# Shaping a minibinder for an SCP2 domain

The target is the SCP2 domain of hydroxysteroid dehydrogenase-like protein 2 from Xenopus laevis.

Target sequence: ASPLQETFKAIERSVNEEAVKSTQGIYQFVLSGEESGNWFLDLKNDKGGVGKGEPSTKADVVMSMDSGDFIKMFAGKMKPTMAFMSGKLKIKGDMGLALKLEKILGQMN

Starting binder: SLEKLKKKLKNYEGARELVREDKKEALEEIESKKKKKDFRKKFDAFIKKLTKIIEKLEKEIEKAEN

In silico complex, binder last:
């Protein structure tokens, strides 16, 4: 599987009812570059989930970045706050939810 | 609703604290005086933006409680 697919598999392994309860948010990822495409992370409904494309209900936050940078961010090599500050990550919607991803990324290590 | 506002406030307060922690860590690792000043300015602007959102939420919560 591609590095991006492996990244989303790892995110999916972090999804559980406690993450849903603590986060209560739906993330839309709009990725560009080598592996462009849309993905979502649902930490609001039911037991949560990850999927390609758009979520069934409206996302609370949309995060746009290069797929390579996204992979680095979720590998713990780039903090979401630093990615935002450097212009690599663009955020529309609930910024508070976007920045909580740091806790989720930590769980993947 | 009041409950939703309080949850949003808690999320933004947590986000601001994470930015403050990241600011401290990042600035300690940067050696260039020019780069350090540039990053401090960006961090402070972000913290200020989050603070304005927090203050707005606090006022909305106060209004809803009164």
């Amino acid at each position: 599987a591609s590095p991006l697919q492996e990244t989303f598999k790892a995110i999916e392994r972090s999804v559980n009812e406690e993450a849903v309860k603590s986060t209560q948010g739906i993330y839309q990822f709009v990725l560009s570059g080598e592996e462009s495409g849309n993905w979502f992370l649902d930490l609001k409904n039911d037991k949560g989930g990850v999927g390609k494309g758009e979520p069934s209900t409206k996302a609370d936050v949309v995060m746009s970045m290069d797929s390579g940078d996204f992979i680095k961010m979720f590998a713990g090599k780039m903090k979401p706050t630093m990615a935002f500050m450097s212009g690599k990550l663009k955020i529309k919607g609930d910024m508070g939810l976007a920045l909580k991803l740091e806790k989720i990324l930590g769980q993947m290590n | 609703s009041l409950e939703k506002l309080k949850k949003k406030l808690k999320n933004y307060e947590g986000a601001r604290e994470l930015v403050r922690e990241d600011k401290k860590e990042a600035l300690e690792e940067i050696e260039s005086k020019k780069k350090k000043k540039d990053f401090r300015k960006k961090f402070d602007a972000f913290i200020k933006k989050l603070t304005k959102i927090i203050e707005k939420l606090e006022k909305e919560i106060e209004k809803a409680e009164n």

All structures and binding effects here are computed predictions, so experiments might show something different.

## The surface around target T81 and M95

Mutant 1 carries E17D, D22F, F46L and K49R. Binder D22 hydrogen-bonds to target T81, F46 rests against target F84, M85, M95 and L99, K49 grazes M95, and E17 has no stable partner. What do these mutations do to binding?

Prediction: They impair it. F22 reaches target M82 but cannot keep the hydrogen bond. R49 meets target M95, while the smaller L46 lets go of it. Either loss may contribute.

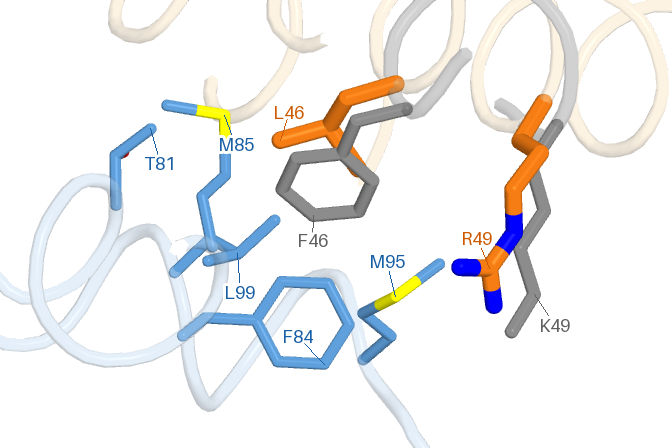
F46L and K49R near target F84, M85 and M95, with old side chains gray, new ones orange and target residues blue. In every panel, a dashed line is a polar contact in that particular model; some don't hold up in repeat predictions, and the text doesn't count them.

Mutant 2 combines A15V, K35D, K42Q and F43Y. Binder A15 touches target L99, F43 lies against target M82 and M85, K42 skims M85, and K35 makes no lasting contact. Better binder, worse binder, or equivalent?

Prediction: Worse binder. Y43 keeps both methionines, but V15 moves to target M95 and G96, and binder Y12 loses its backbone hydrogen bond there. Branched valine may crowd this spot.

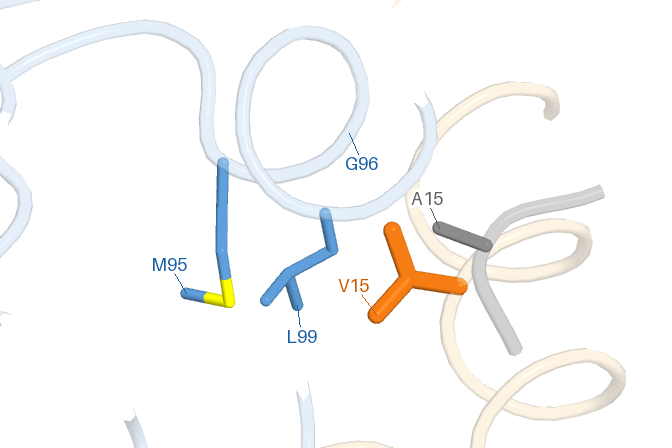
A15V beside target M95, G96 and L99.

Mutant 3 makes Y12T, D22F, A26F and F46L. Binder Y12 hydrogen-bonds to the target's M95 backbone and A26 brushes target M82; D22 and F46 sit as before. Will this variant bind worse?

Prediction: Yes, worse. Both new phenylalanines reach target M82, but the hydrogen bonds from positions 12 and 22 disappear, perhaps outweighing the added nonpolar contact.

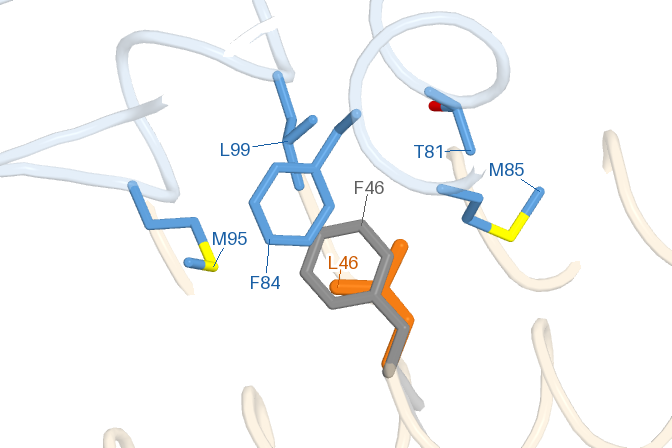
F46L among target F84, M85, M95 and L99.

Mutant 4 introduces A15G and D22A, trimming side chains that touch target L99 and the K79/T81 pair, respectively. How does this affect binding?

Prediction: It stays about the same. Both contacts fade, while binder Y12 gains a hydrogen bond to the target's G96 backbone, which may compensate.

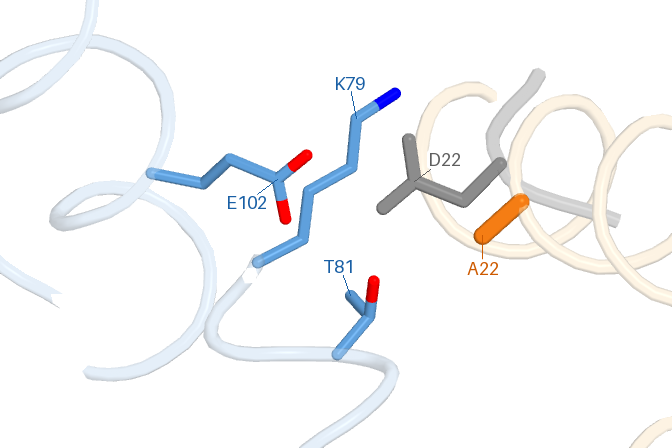
D22A near target K79 and T81.

Mutant 5 brings N11Y, L18R, D22R and L50M. Binder N11 and D22 hydrogen-bond to target K100 and T81, while L18 and L50 graze target L99 and M95. Better, worse, or equivalent?

Prediction: Roughly equivalent, so the start remains the running best. In a different pose, R22 hydrogen-bonds to the target backbone at F84 and M85, possibly offsetting the lack of stable contacts at the other three positions.

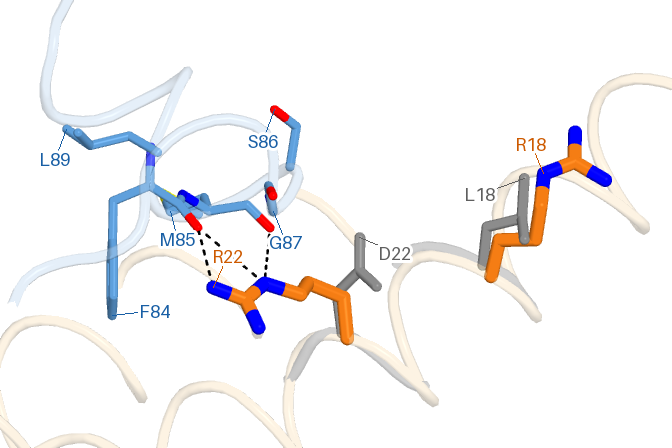
D22R and L18R with target F84, M85, S86 and G87, the old binder overlaid on the new pose.

## Target K100, Q24 and M85

Mutant 6 has G14D, F46L, K49Y and E60Q. Binder G14 and E60 lack stable partners, F46 covers the target's nonpolar patch, and K49 skims target M95. Is binding going to be worse?

Prediction: No, better, and this becomes the running best. D14 forms a salt bridge with target K100, and Y49 lies against M95. Matching charges probably help, and tyrosine may cover what L46 vacates, though no mutation is isolated.

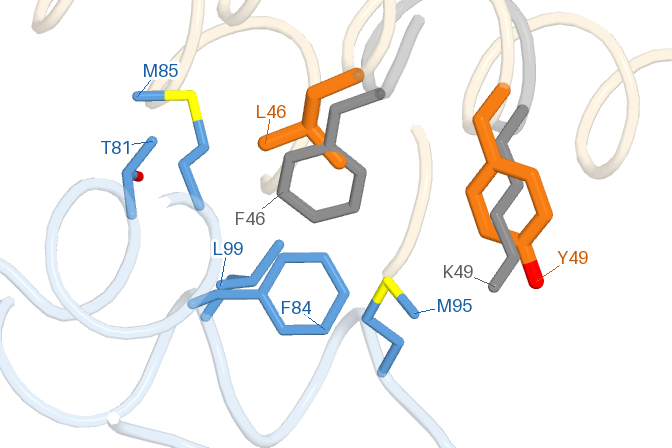
F46L and K49Y beside target F84, M85 and M95.

Mutant 7 adds K8Y and D22Q. Binder K8 brushes target D94, and D22 still hydrogen-bonds to target T81. What happens to binding?

Prediction: It weakens. Both replacements keep similar contacts, so the cause is unclear. Elsewhere, binder F39 leaves target M82, and binder K10 approaches target K100, where like charges could repel.

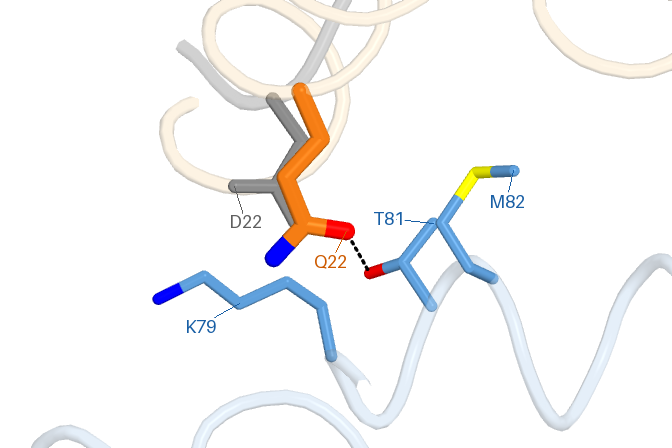
D22Q near target K79, T81 and M82.

Mutant 8 carries K7N, L18I and D22A. Binder K7 contacts target T23 and Q24, L18 lies along target K100 and K103, and D22 meets target K79 and T81. Is this binder better, worse, or equivalent?

Prediction: Slightly better, and all three mutations carry forward. The new residues retain target Q24, K100 and T81, respectively. New hydrogen bonds, from binder N11 to the target's T23 backbone and binder Y12 to target D94, may supply the gain.

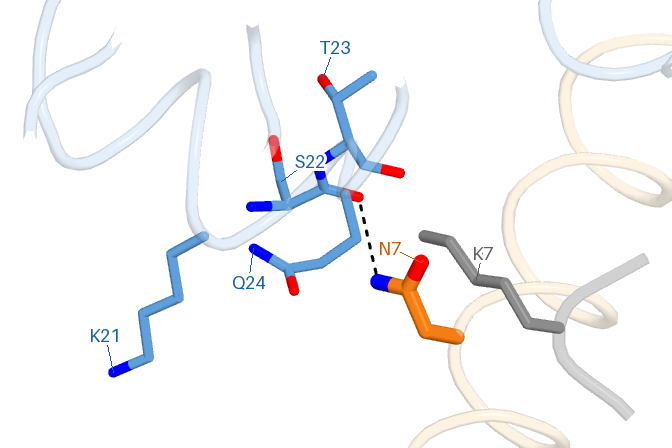
K7N beside target T23 and Q24.

Mutant 9 makes K42M, I53T and E58K. Of these binder positions, only K42 steadily touches the target, at M85. Will it bind worse?

Prediction: No, about equally, and the running best stands. M42 also rests on target M85, suggesting that methionine and lysine's hydrocarbon stem serve similarly here.

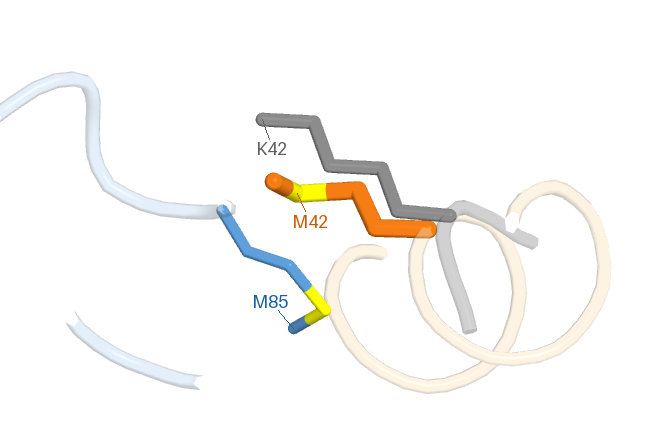
K42M next to target M85.

## Target G96 and M82

Mutant 10 combines N7S, N11E, Y12N and A15L. Binder N7 touches target Q24, N11 hydrogen-bonds to target T23 and K100, Y12 spans target D94 to G96, and A15 meets G96. What does this do to binding?

Prediction: It impairs it greatly. The pose shifts, and S7 and N12 have no stable partners. E11 pairs with target K100, but binder D14 loses its salt bridges to K100 and K103. Bulky L15, against target G96 and L99, may help displace the helix.

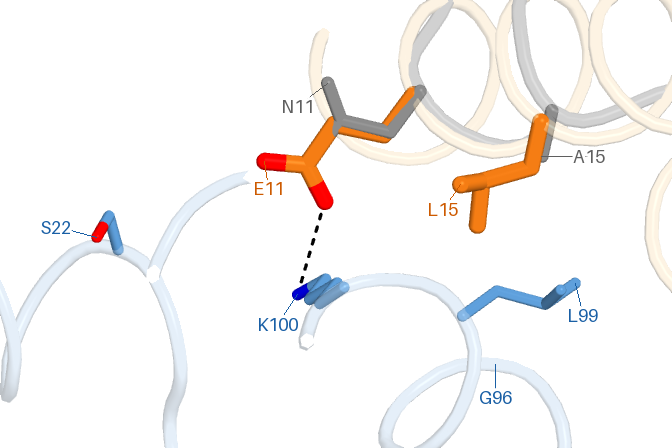
N11E and A15L near target G96, L99 and K100, the old binder overlaid on the new pose.

Mutant 11 brings Y12T, A26R and K42M. Binder Y12 hydrogen-bonds along target D94 to G96, while A26 and K42 touch target M82 and M85. Better, worse, or equivalent?

Prediction: Worse. M42 keeps its contact, but T12 and R26 only graze the target, and binder D14 loses its bridge to target K103. The missing polar contacts plausibly matter.

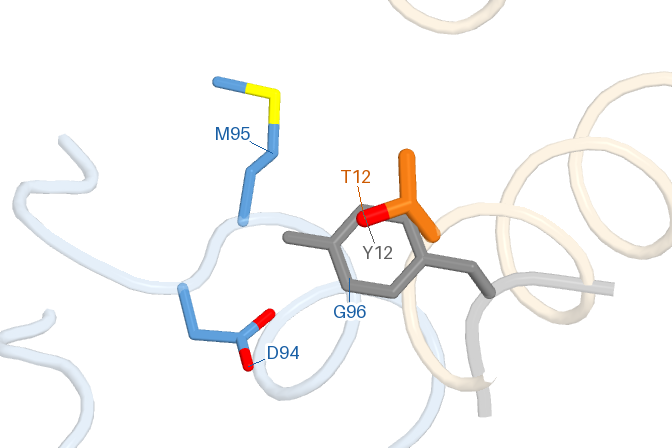
Y12T beside target D94, M95 and G96.

Mutant 12 introduces A15G and F39W. Binder A15 sits on target G96, and F39 on target M82 and M85. Is this variant going to bind worse?

Prediction: No, better, making it the running best. W39 meets the same methionines with a broader ring, while G15 lightly brushes target G96, L99 and K100. Fuller nonpolar coverage, reduced crowding or both could be responsible.

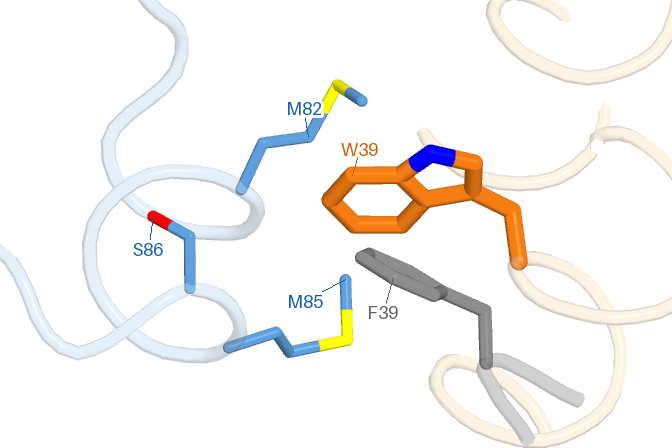
F39W near target M82, M85 and S86.

## The target helix from M95 to K103

Mutant 13 has Y12N, D14Q and L46V. Binder Y12 lies on target M95 and G96, D14 pairs with target K100, and L46 touches target F84 and M85. How does binding change?

Prediction: It becomes much weaker. N12 hydrogen-bonds to target D94 and G96, but the ring's packing is gone. Neutral Q14 trades the salt bridge for a hydrogen bond, and V46 scarcely reaches the patch. All three losses may count.

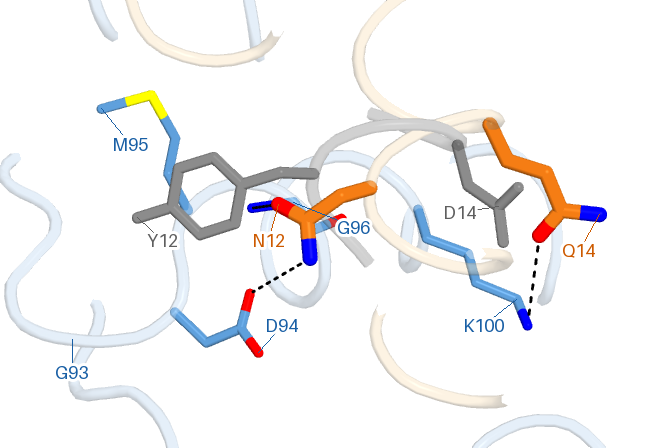
Y12N and D14Q near target D94, G96 and K100.

Mutant 14 carries Y12T, I18V, A26R and K42M. Binder Y12 meets target M95 and G96, I18 touches target K100 and E102, and A26 and K42 rest on target M82 and M85. Better binder, worse, or equivalent?

Prediction: Slightly better, and it becomes the running best. T12 skims target G96, V18 keeps E102, and R26 and M42 hold the methionines. Binder N7 gains hydrogen bonds to the target backbone at T23 and Q24. Three of these mutations fared worse together in mutant 11, so their effect seems to depend on V18, G15 or W39.

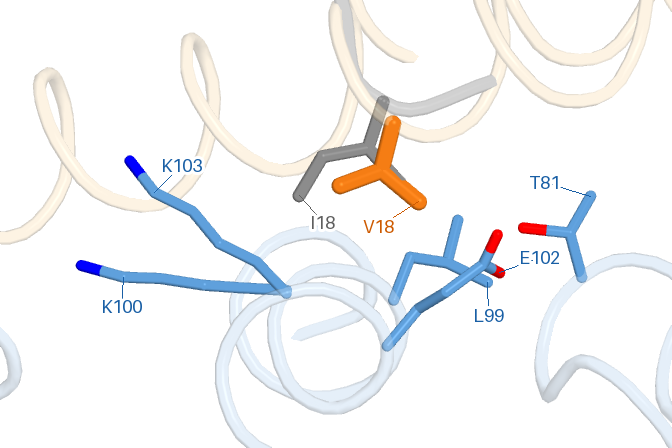
I18V beside target K100, E102 and K103.

Mutant 15 makes D14E, V18L and M42K. Binder D14 bridges target K100 and K103, V18 touches target E102, and M42 lies on target M85. Will binding be worse?

Prediction: Yes, worse. E14 bridges only target K100, L18 switches to K100, and K42 hardly reaches M85. Hydrogen bonds to target T23 also vanish, suggesting that fit matters alongside charge.

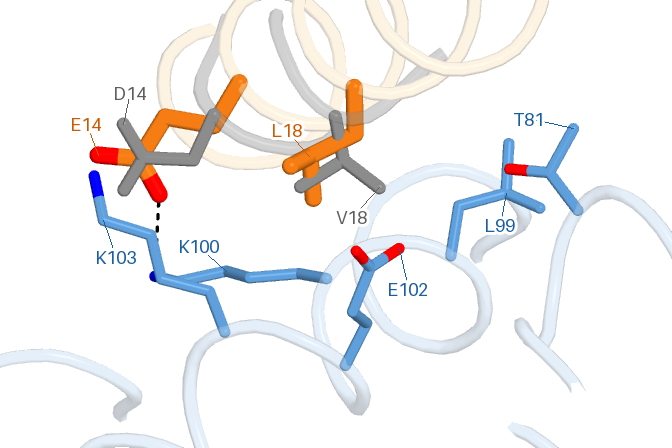
V18L and D14E near target K100, E102 and K103.

## The whole interface

The overall best is mutant 14, predicted to bind far better than the start.

Final binder: SLEKLKNKLKNTEDGREVVREAKKERLEEIESKKKKKDWRKMFDALIKYLTKIIEKLEKQIEKAEN

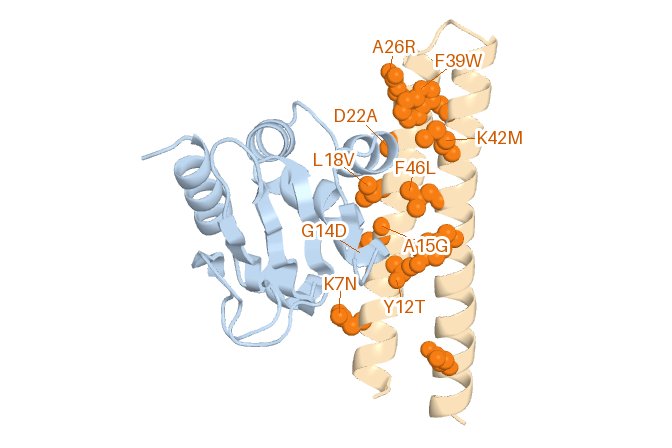
The final complex, with the target pale blue, the binder pale orange and side chains that differ from the start as orange spheres.

Since mutations came in groups, preferences at single positions are inferences. On the binder's first helix, the predictions favor aspartate at 14 facing target K100 and K103, asparagines at 7 and 11 bonding to the target's T23 backbone, and compact residues at 15, 18 and 22. On the second, they favor aromatic and nonpolar side chains: W39, M42 and F43 over target M82 and M85, L46 against target F84 and L99, and Y49 and L50 on target M95.

Binder position 12 accepts tyrosine or, in some settings, threonine. The predictions lean against asparagine there, glutamine or glutamate at 14, valine or leucine at 15, phenylalanine or glutamine at 22, and shortening 46 to valine.